Designing a helical minibinder for quinol monooxygenase

The site on this quinol monooxygenase poses a mixed chemical problem. Its largely helical surface sets nonpolar alanines and methionines among negatively charged glutamates and aspartates, so a binder must cover greasy patches while accommodating charges that prefer water.

The target sequence is: MSDSEYALLARFEANEGKEEALAGFLTDALSMAREEPGMTTWFALRFDESSFGIFDTFPDQAGRQAHLEGEIAAALMADEDDLLDGEPTIEEVDVLAAMHSG

The starting binder, 94 residues long, is: SAEERQRLIDEAWRELYREIKGPEAERLVKRKWKRFEEKAERAMKREKEQLRASGVEDDEEVERLAREYLDRVILVFLDALAAALRRRRARAAQ

Modelled complex:
């Protein structure tokens, strides 16, 4: 039984010229994520120059992941005109297999 | 408690209002708050679904936990908005 069977994927686009600012925000958000020990994994992702995301996993408590992503999304919204091109999206993701070396 | 979270929210609003310098900033805050409320309503619905999927079956408990979640999101937004106002004034002064 995997402890990472359920995941959420949030995706968002950076405004032109704000790509590195958004990358920095997400890097800094790690400290917020570390204070939520109920998460199995948390990844801040960069798909290309302007496309970013957050991928979280948990064993059976989807609400905790949406909870953390909501707080991060709220912080982004306060300055969204400067940072984001459009609104974030959130998808529920089934994890077919996962492994954890450490 | 719900009362304690409301006091924190009230204080966050007072702190935000200290950063509003003039009618343009006031209109910006009202616009951002209105957009935030709309998104928060959707986030609240999503949170309730996730709580039920995770096994919380009591409707009153779902509502209480979802409200607690929303209050924390509101606090984060208000604090971040105050900081954003300070950054915008700093940019305008350059």
């Amino acid at each position: 039984m995997s402890d990472s069977e359920y995941a959420l994927l949030a995706r968002f686009e950076a405004n032109e010229g704000k790509e590195e600012a958004l990358a920095g925000f997400l890097t800094d958000a790690l400290s917020m994520a570390r204070e939520e020990p109920g998460m199995t994994t948390w990844f801040a992702l960069r798909f290309d120059e302007s496309s970013f995301g957050i991928f979280d996993t948990f064993p059976d408590q989807a609400g905790r992941q949406a909870h953390l992503e909501g707080e991060i999304a709220a912080a982004l919204m306060a300055d969204e005109d400067d940072l984001l091109d459009g609104e974030p999206t959130i998808e529920e993701v089934d994890v077919l297999a996962a492994m954890h070396s450490g | 408690s719900a009362e304690e979270r409301q006091r924190l929210i009230d204080e966050a609003w007072r702190e935000l209002y200290r950063e509003i310098k003039g009618p343009e900033a006031e209109r910006l805050v009202k616009r951002k708050w209105k957009r935030f409320e709309e998104k928060a309503e959707r986030a609240m619905k999503r949170e309730k679904e996730q709580l039920r999927a995770s096994g919380v079956e009591d409707d009153e408990e779902v509502e209480r936990l979802a409200r607690e979640y929303l209050d924390r999101v509101i606090l984060v937004f208000l604090d971040a908005l105050a900081a954003a106002l300070r950054r915008r004034r700093a940019r305008a002064a350059q």

The binder faces the site with its second and third helices. All structures and binding outcomes here are predictions, with no affinity measurements behind them. Each round makes substitutions in the reference, meaning the best binder so far, and is judged against it. Substitutions carry forward only where stated.

Round 1. How would binding shift if the binder took on R72S+V76Y? In helix 3, R72 forms a salt bridge with target E71, and V76 rests against target E71 and A75. It would likely weaken. S72 has no lasting contact, while Y76 lies against target G70 and E71. Binder K32 and Y69 gain hydrogen bonds, but these apparently cannot offset the lost charge pair, the bulkier ring, or both.

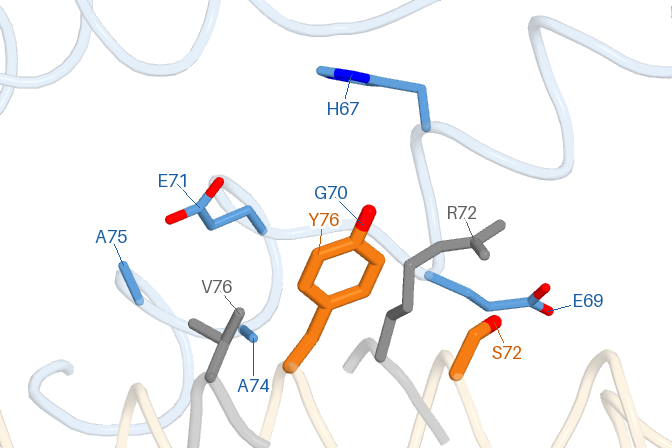
R72S+V76Y is shown with old side chains in gray, new ones in orange, and target residues including G70, E71 and A75 in blue. Dashes in these pictures mark polar contacts in a single prediction; only those that persist from model to model count as bonds in the text.

Round 2. Would the R46E+Q50V variant be a stronger or a weaker candidate for binding? In helix 2, R46 has no steady partner, and Q50 only grazes target A62, G63 and A66. Much weaker, it seems. The variant cannot be placed reliably on the target. Reversing a positive charge near an acidic surface may cause repulsion, though losing the glutamine could also matter.

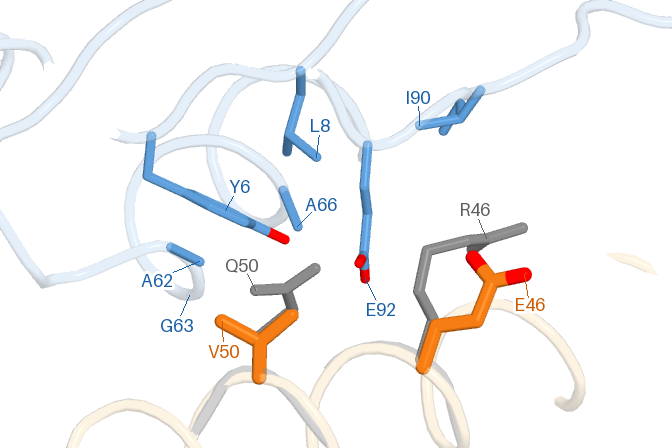
R46E+Q50V is laid onto the earlier pose, near target A62, G63, A66 and E92.

Round 3. Do you expect K32W+R91D to improve, impair or maintain binding? K32 in helix 2 pairs with target D81, and R91 in helix 3 with target D82. It likely impairs binding severely. No dependable bound arrangement emerges. Two salt bridges lose their positive partners and an acid is introduced where D82 was engaged, which plausibly explains the result, although the two effects cannot be separated.

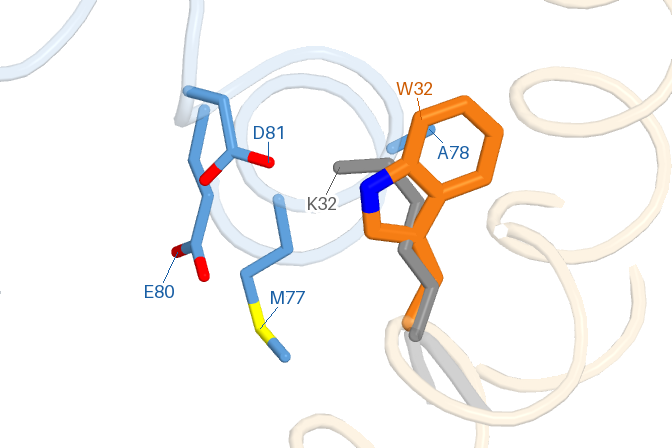
K32W is laid onto the earlier pose, beside target M77, A78, E80 and D81.

Round 4. How would binding respond to R35K, in helix 2, where the arginine forms a salt bridge with target E80? It would probably weaken. The binder's placement becomes uncertain. Lysine keeps the charge, so arginine's longer reach or its broad, hydrogen-bonding guanidinium group may be what counts.

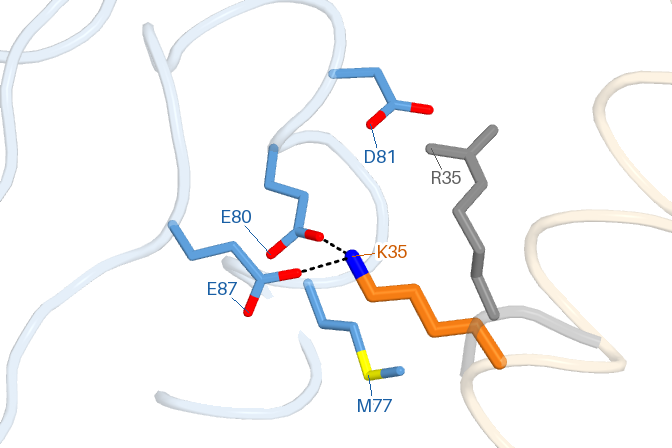
R35K is shown with target M77, E80, D81 and E87.

Round 5. Would R46H make a stronger or a weaker candidate, given that this helix 2 arginine holds no steady contact with the target? Far weaker, by prediction. No convincing complex is found, and the starting contacts do not explain why. Both this substitution and R46E remove a positive charge, so longer-range attraction to the acidic site is one possibility.

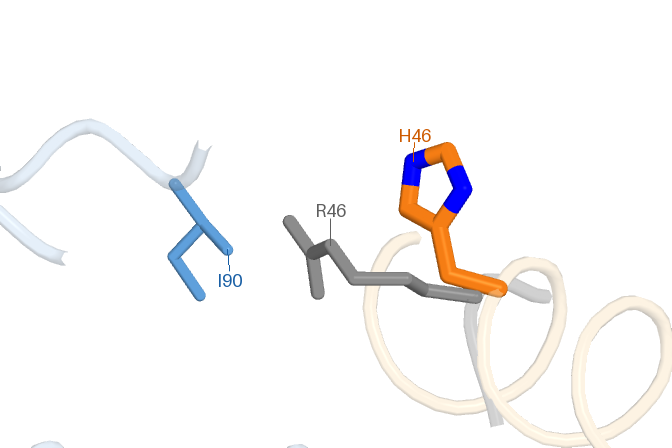
R46H is laid onto the earlier pose, near target I90.

Round 6. Does A80K improve, impair or maintain binding? The small A80, in helix 3, sits against target A75. It likely impairs binding greatly. The variant finds no trustworthy position, perhaps because a close meeting of two alanines offers neither room nor a countercharge for lysine.

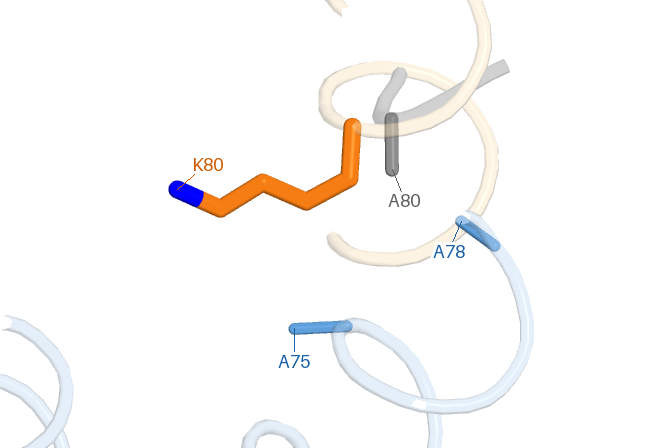
A80K is shown with target A75 and A78.

Round 7. What would happen to binding if R35L replaced the helix 2 arginine that pairs with target E80? It would likely weaken sharply. The bound geometry is again unresolved. Leucine fares worse than lysine did, suggesting that both the charge and the shape of arginine contribute.

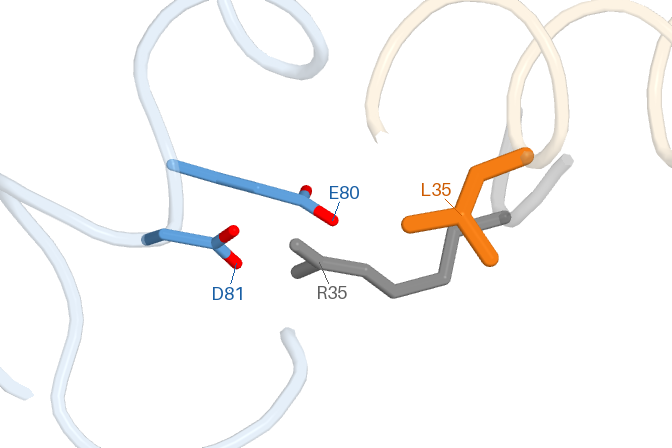
R35L is shown with target E80 and D81.

Round 8. Would the K39F variant be a stronger or a weaker candidate? K39, in helix 2, leans on target M77 and forms a salt bridge with target E80. Much stronger, it seems, and K39F enters the reference. F39 gives up the salt bridge but nestles against target E69, A73, A74 and M77. Binder K32 gains a hydrogen bond to the backbone of target A78, and binder R46 now meets target Q65 and A66, while binder F36 leaves target M77. The flat nonpolar ring probably covers this alanine and methionine patch better than a flexible charged chain can.

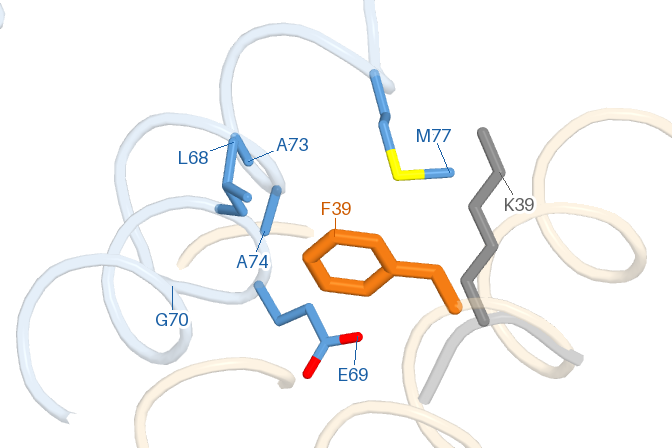
K39F is shown with target E69, A73, A74 and M77, the old binder laid onto the new pose.

Round 9. Is R42Y+A80W likely to improve, impair or maintain binding? R42 in helix 2 just brushes target E69, and A80 in helix 3 rests on target A75. It likely impairs binding. Y42 reaches target T89 and the backbone of I90, and W80 touches target F25 and A75. However, the binder shifts: K32 trades target A78 and D81 for D79 and E80, and F39 loses target E69. The large rings may win their contacts at the expense of a better overall fit.

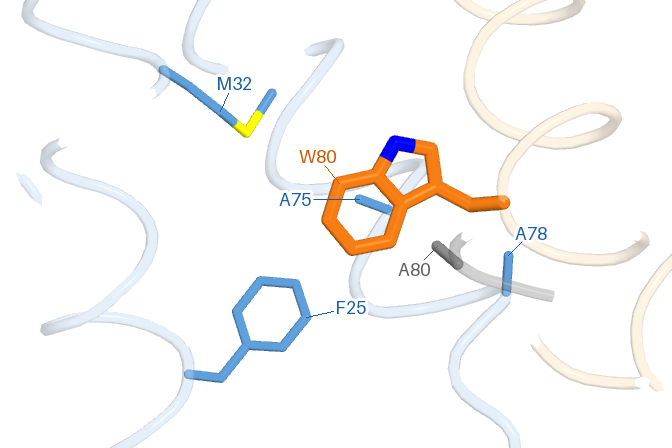
A80W is shown with target F25, M32, A75 and A78.

Round 10. How would binding shift with Q50F? In the current reference, this helix 2 glutamine touches target A62 and hydrogen-bonds to its backbone. It would probably weaken. F50 spreads over target A62, G63 and A66, but its ring cannot supply that bond. Binder R42 gains a salt bridge with target E69, while binder R46 and Y69 each lose a contact. Extra nonpolar coverage seems a poor trade for the amide here.

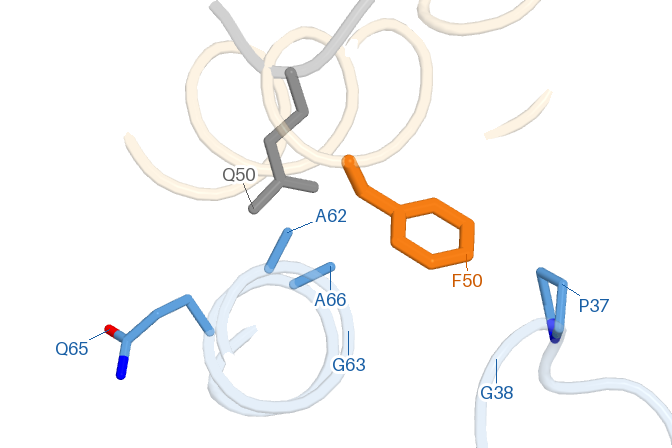
Q50F is shown with target A62, G63, Q65 and A66.

Round 11. Would R42E+D71F give a stronger or a weaker candidate? Binder R42 lightly touches target E69, and binder D71, in helix 3, has no regular partner. Far weaker, it appears. Neither new residue makes steady contact, yet the binder moves, separating K32 from target D81 and F39 from target E69. Repulsion between the new glutamate and target E69 is a reasonable guess, but D71F may share the blame.

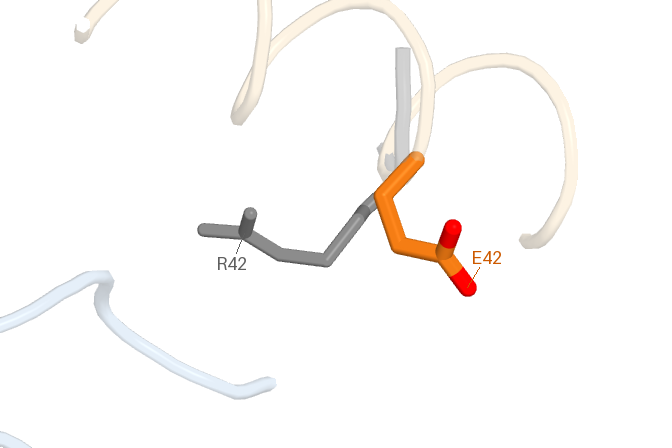
R42E is shown with the old binder laid onto the new pose and no target residue close enough to draw.

Round 12. Should F39P+R88K improve, impair or maintain binding? F39 covers target E69, A73, A74 and M77, while R88 in helix 3 pairs with target D81 and touches D82. It likely impairs binding badly. No reliable docking remains. Proline removes the ring and tends to break helices, making it the likelier cause, though R88K is not tested alone.

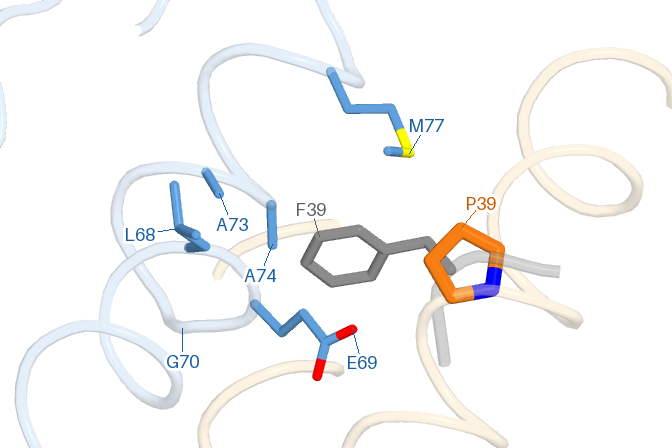
F39P is shown with target E69, A73, A74 and M77.

Round 13. How would binding change if helix 2 took on A43G+S54R? A43 makes only a glancing contact with target E69, and S54 has no lasting one. It would probably strengthen, and both substitutions join the reference. G43 still only skims target E69, and R54 has no steady partner, so the contacts do not explain the gain. Added positive charge or a little more room beside the target might help, but neither substitution can be credited alone.

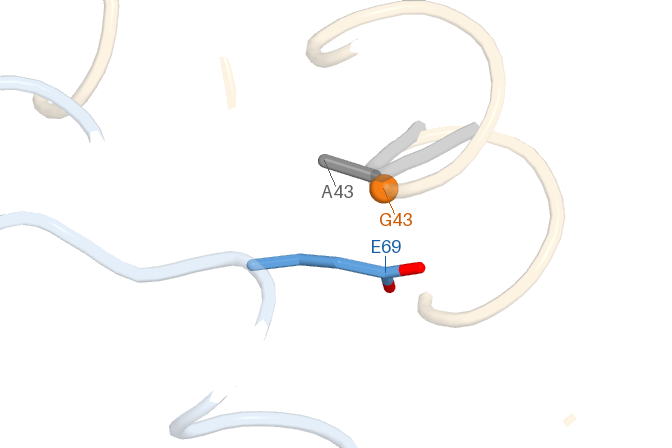
A43G is shown with target E69.

Round 14. Would F77Y+R91S, both in helix 3, be a stronger or a weaker candidate? Binder F77 lies on target A74, M77 and A78, and R91 pairs with target D82 while sitting near the positive target K18. Weaker, it seems. Y77 keeps the same neighbors, but S91 loses the salt bridge and scarcely reaches K18. Binder R42 and R54 gain salt bridges with target E69 and D60, while binder K32, R46 and Q50 lose contacts. The cost may come from the missing D82 pairing or from a hydroxyl on a nonpolar patch.

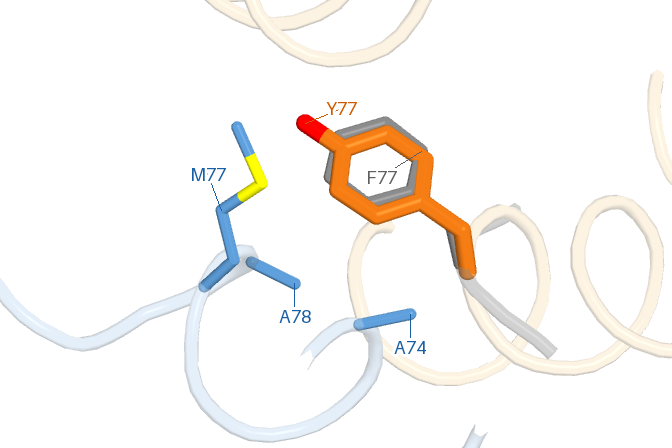
F77Y is shown with target A74, M77 and A78.

Round 15. Would you estimate that S1G+Y69R improves, impairs or maintains binding? S1, at the binder's tip, has no steady contact, and Y69 in helix 3 hydrogen-bonds to the backbone of target E69. It likely maintains binding, and the reference stays. R69 bonds to the backbones of target A66 and E69, and binder V73 meets target G70. Meanwhile binder R46 loses target A66 and Q50 loses its bond to target A62, so gains and losses may cancel.

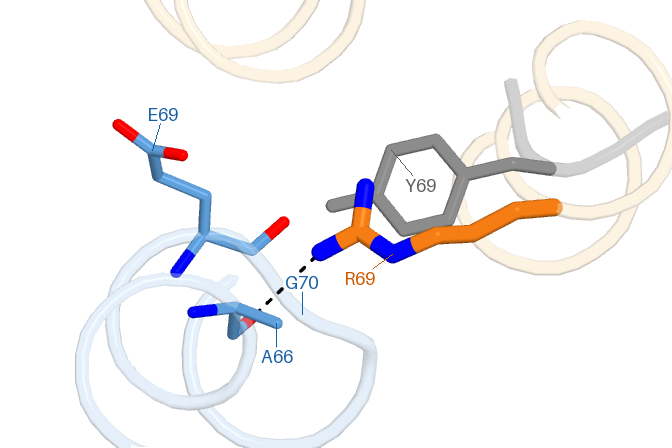
Y69R is shown with target A66, E69 and G70.

Round 16. How would binding shift with Y69R alone, replacing the tyrosine that bonds to the backbone of target E69? It would probably not shift, and the substitution is not kept. The same contacts come and go as in round 15. This suggests that S1G matters little and that either tyrosine or arginine can donate a hydrogen bond here.

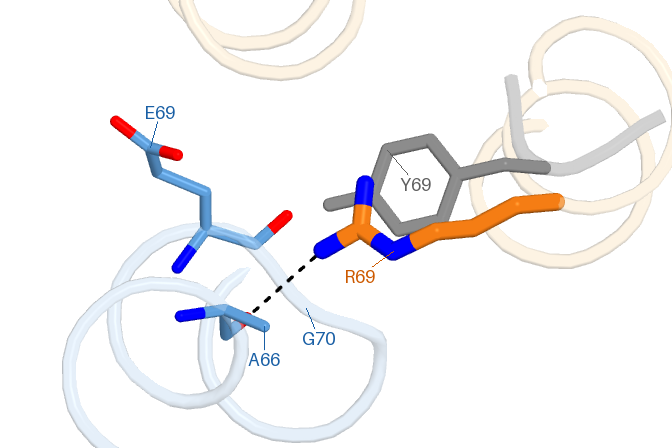
Y69R on its own is shown with target A66, E69 and G70.

The best design overall is K39F+A43G+S54R, which has a confidently modelled interface and is predicted to bind far better than the start.

Its sequence is: SAEERQRLIDEAWRELYREIKGPEAERLVKRKWKRFEEFAERGMKREKEQLRARGVEDDEEVERLAREYLDRVILVFLDALAAALRRRRARAAQ

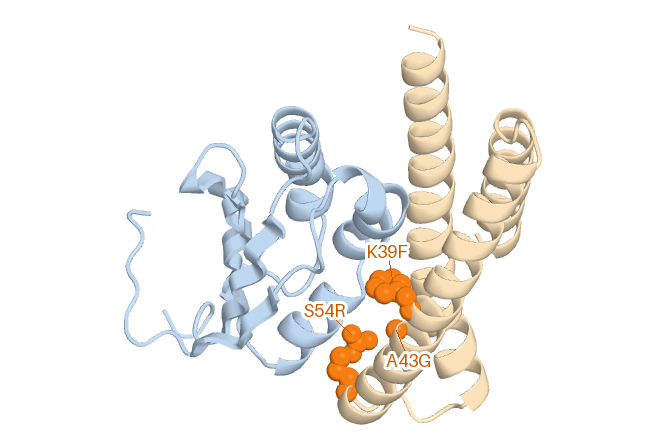
The whole final complex shows the target in pale blue and the binder in pale orange, with side chains that differ from the start as orange spheres.

For this target, the predictions favor a nonpolar center bordered by positive charge. At the center, binder F39 and F77 cover target M77 and nearby alanines, with F39 giving the clearest single gain, while the smaller V76 and A80 sit against target A75. Around them, binder K32, R87, R88 and R91 pair with the target's acidic D79, D81 and D82, and binder R46 with target E69. Arginine is also preferred at binder position 35, although it ends up against target M77. Binder positions 50 and 69 suit side chains that donate hydrogen bonds to the target's backbone, and G43 and R54 are supported only as a pair.

The predictions argue against replacing binder R35 or R46 and against enlarging A80. With less certainty, since these changes come in pairs, they also discourage new acids facing the site, proline within helix 2, and large rings that displace the binder to gain contacts.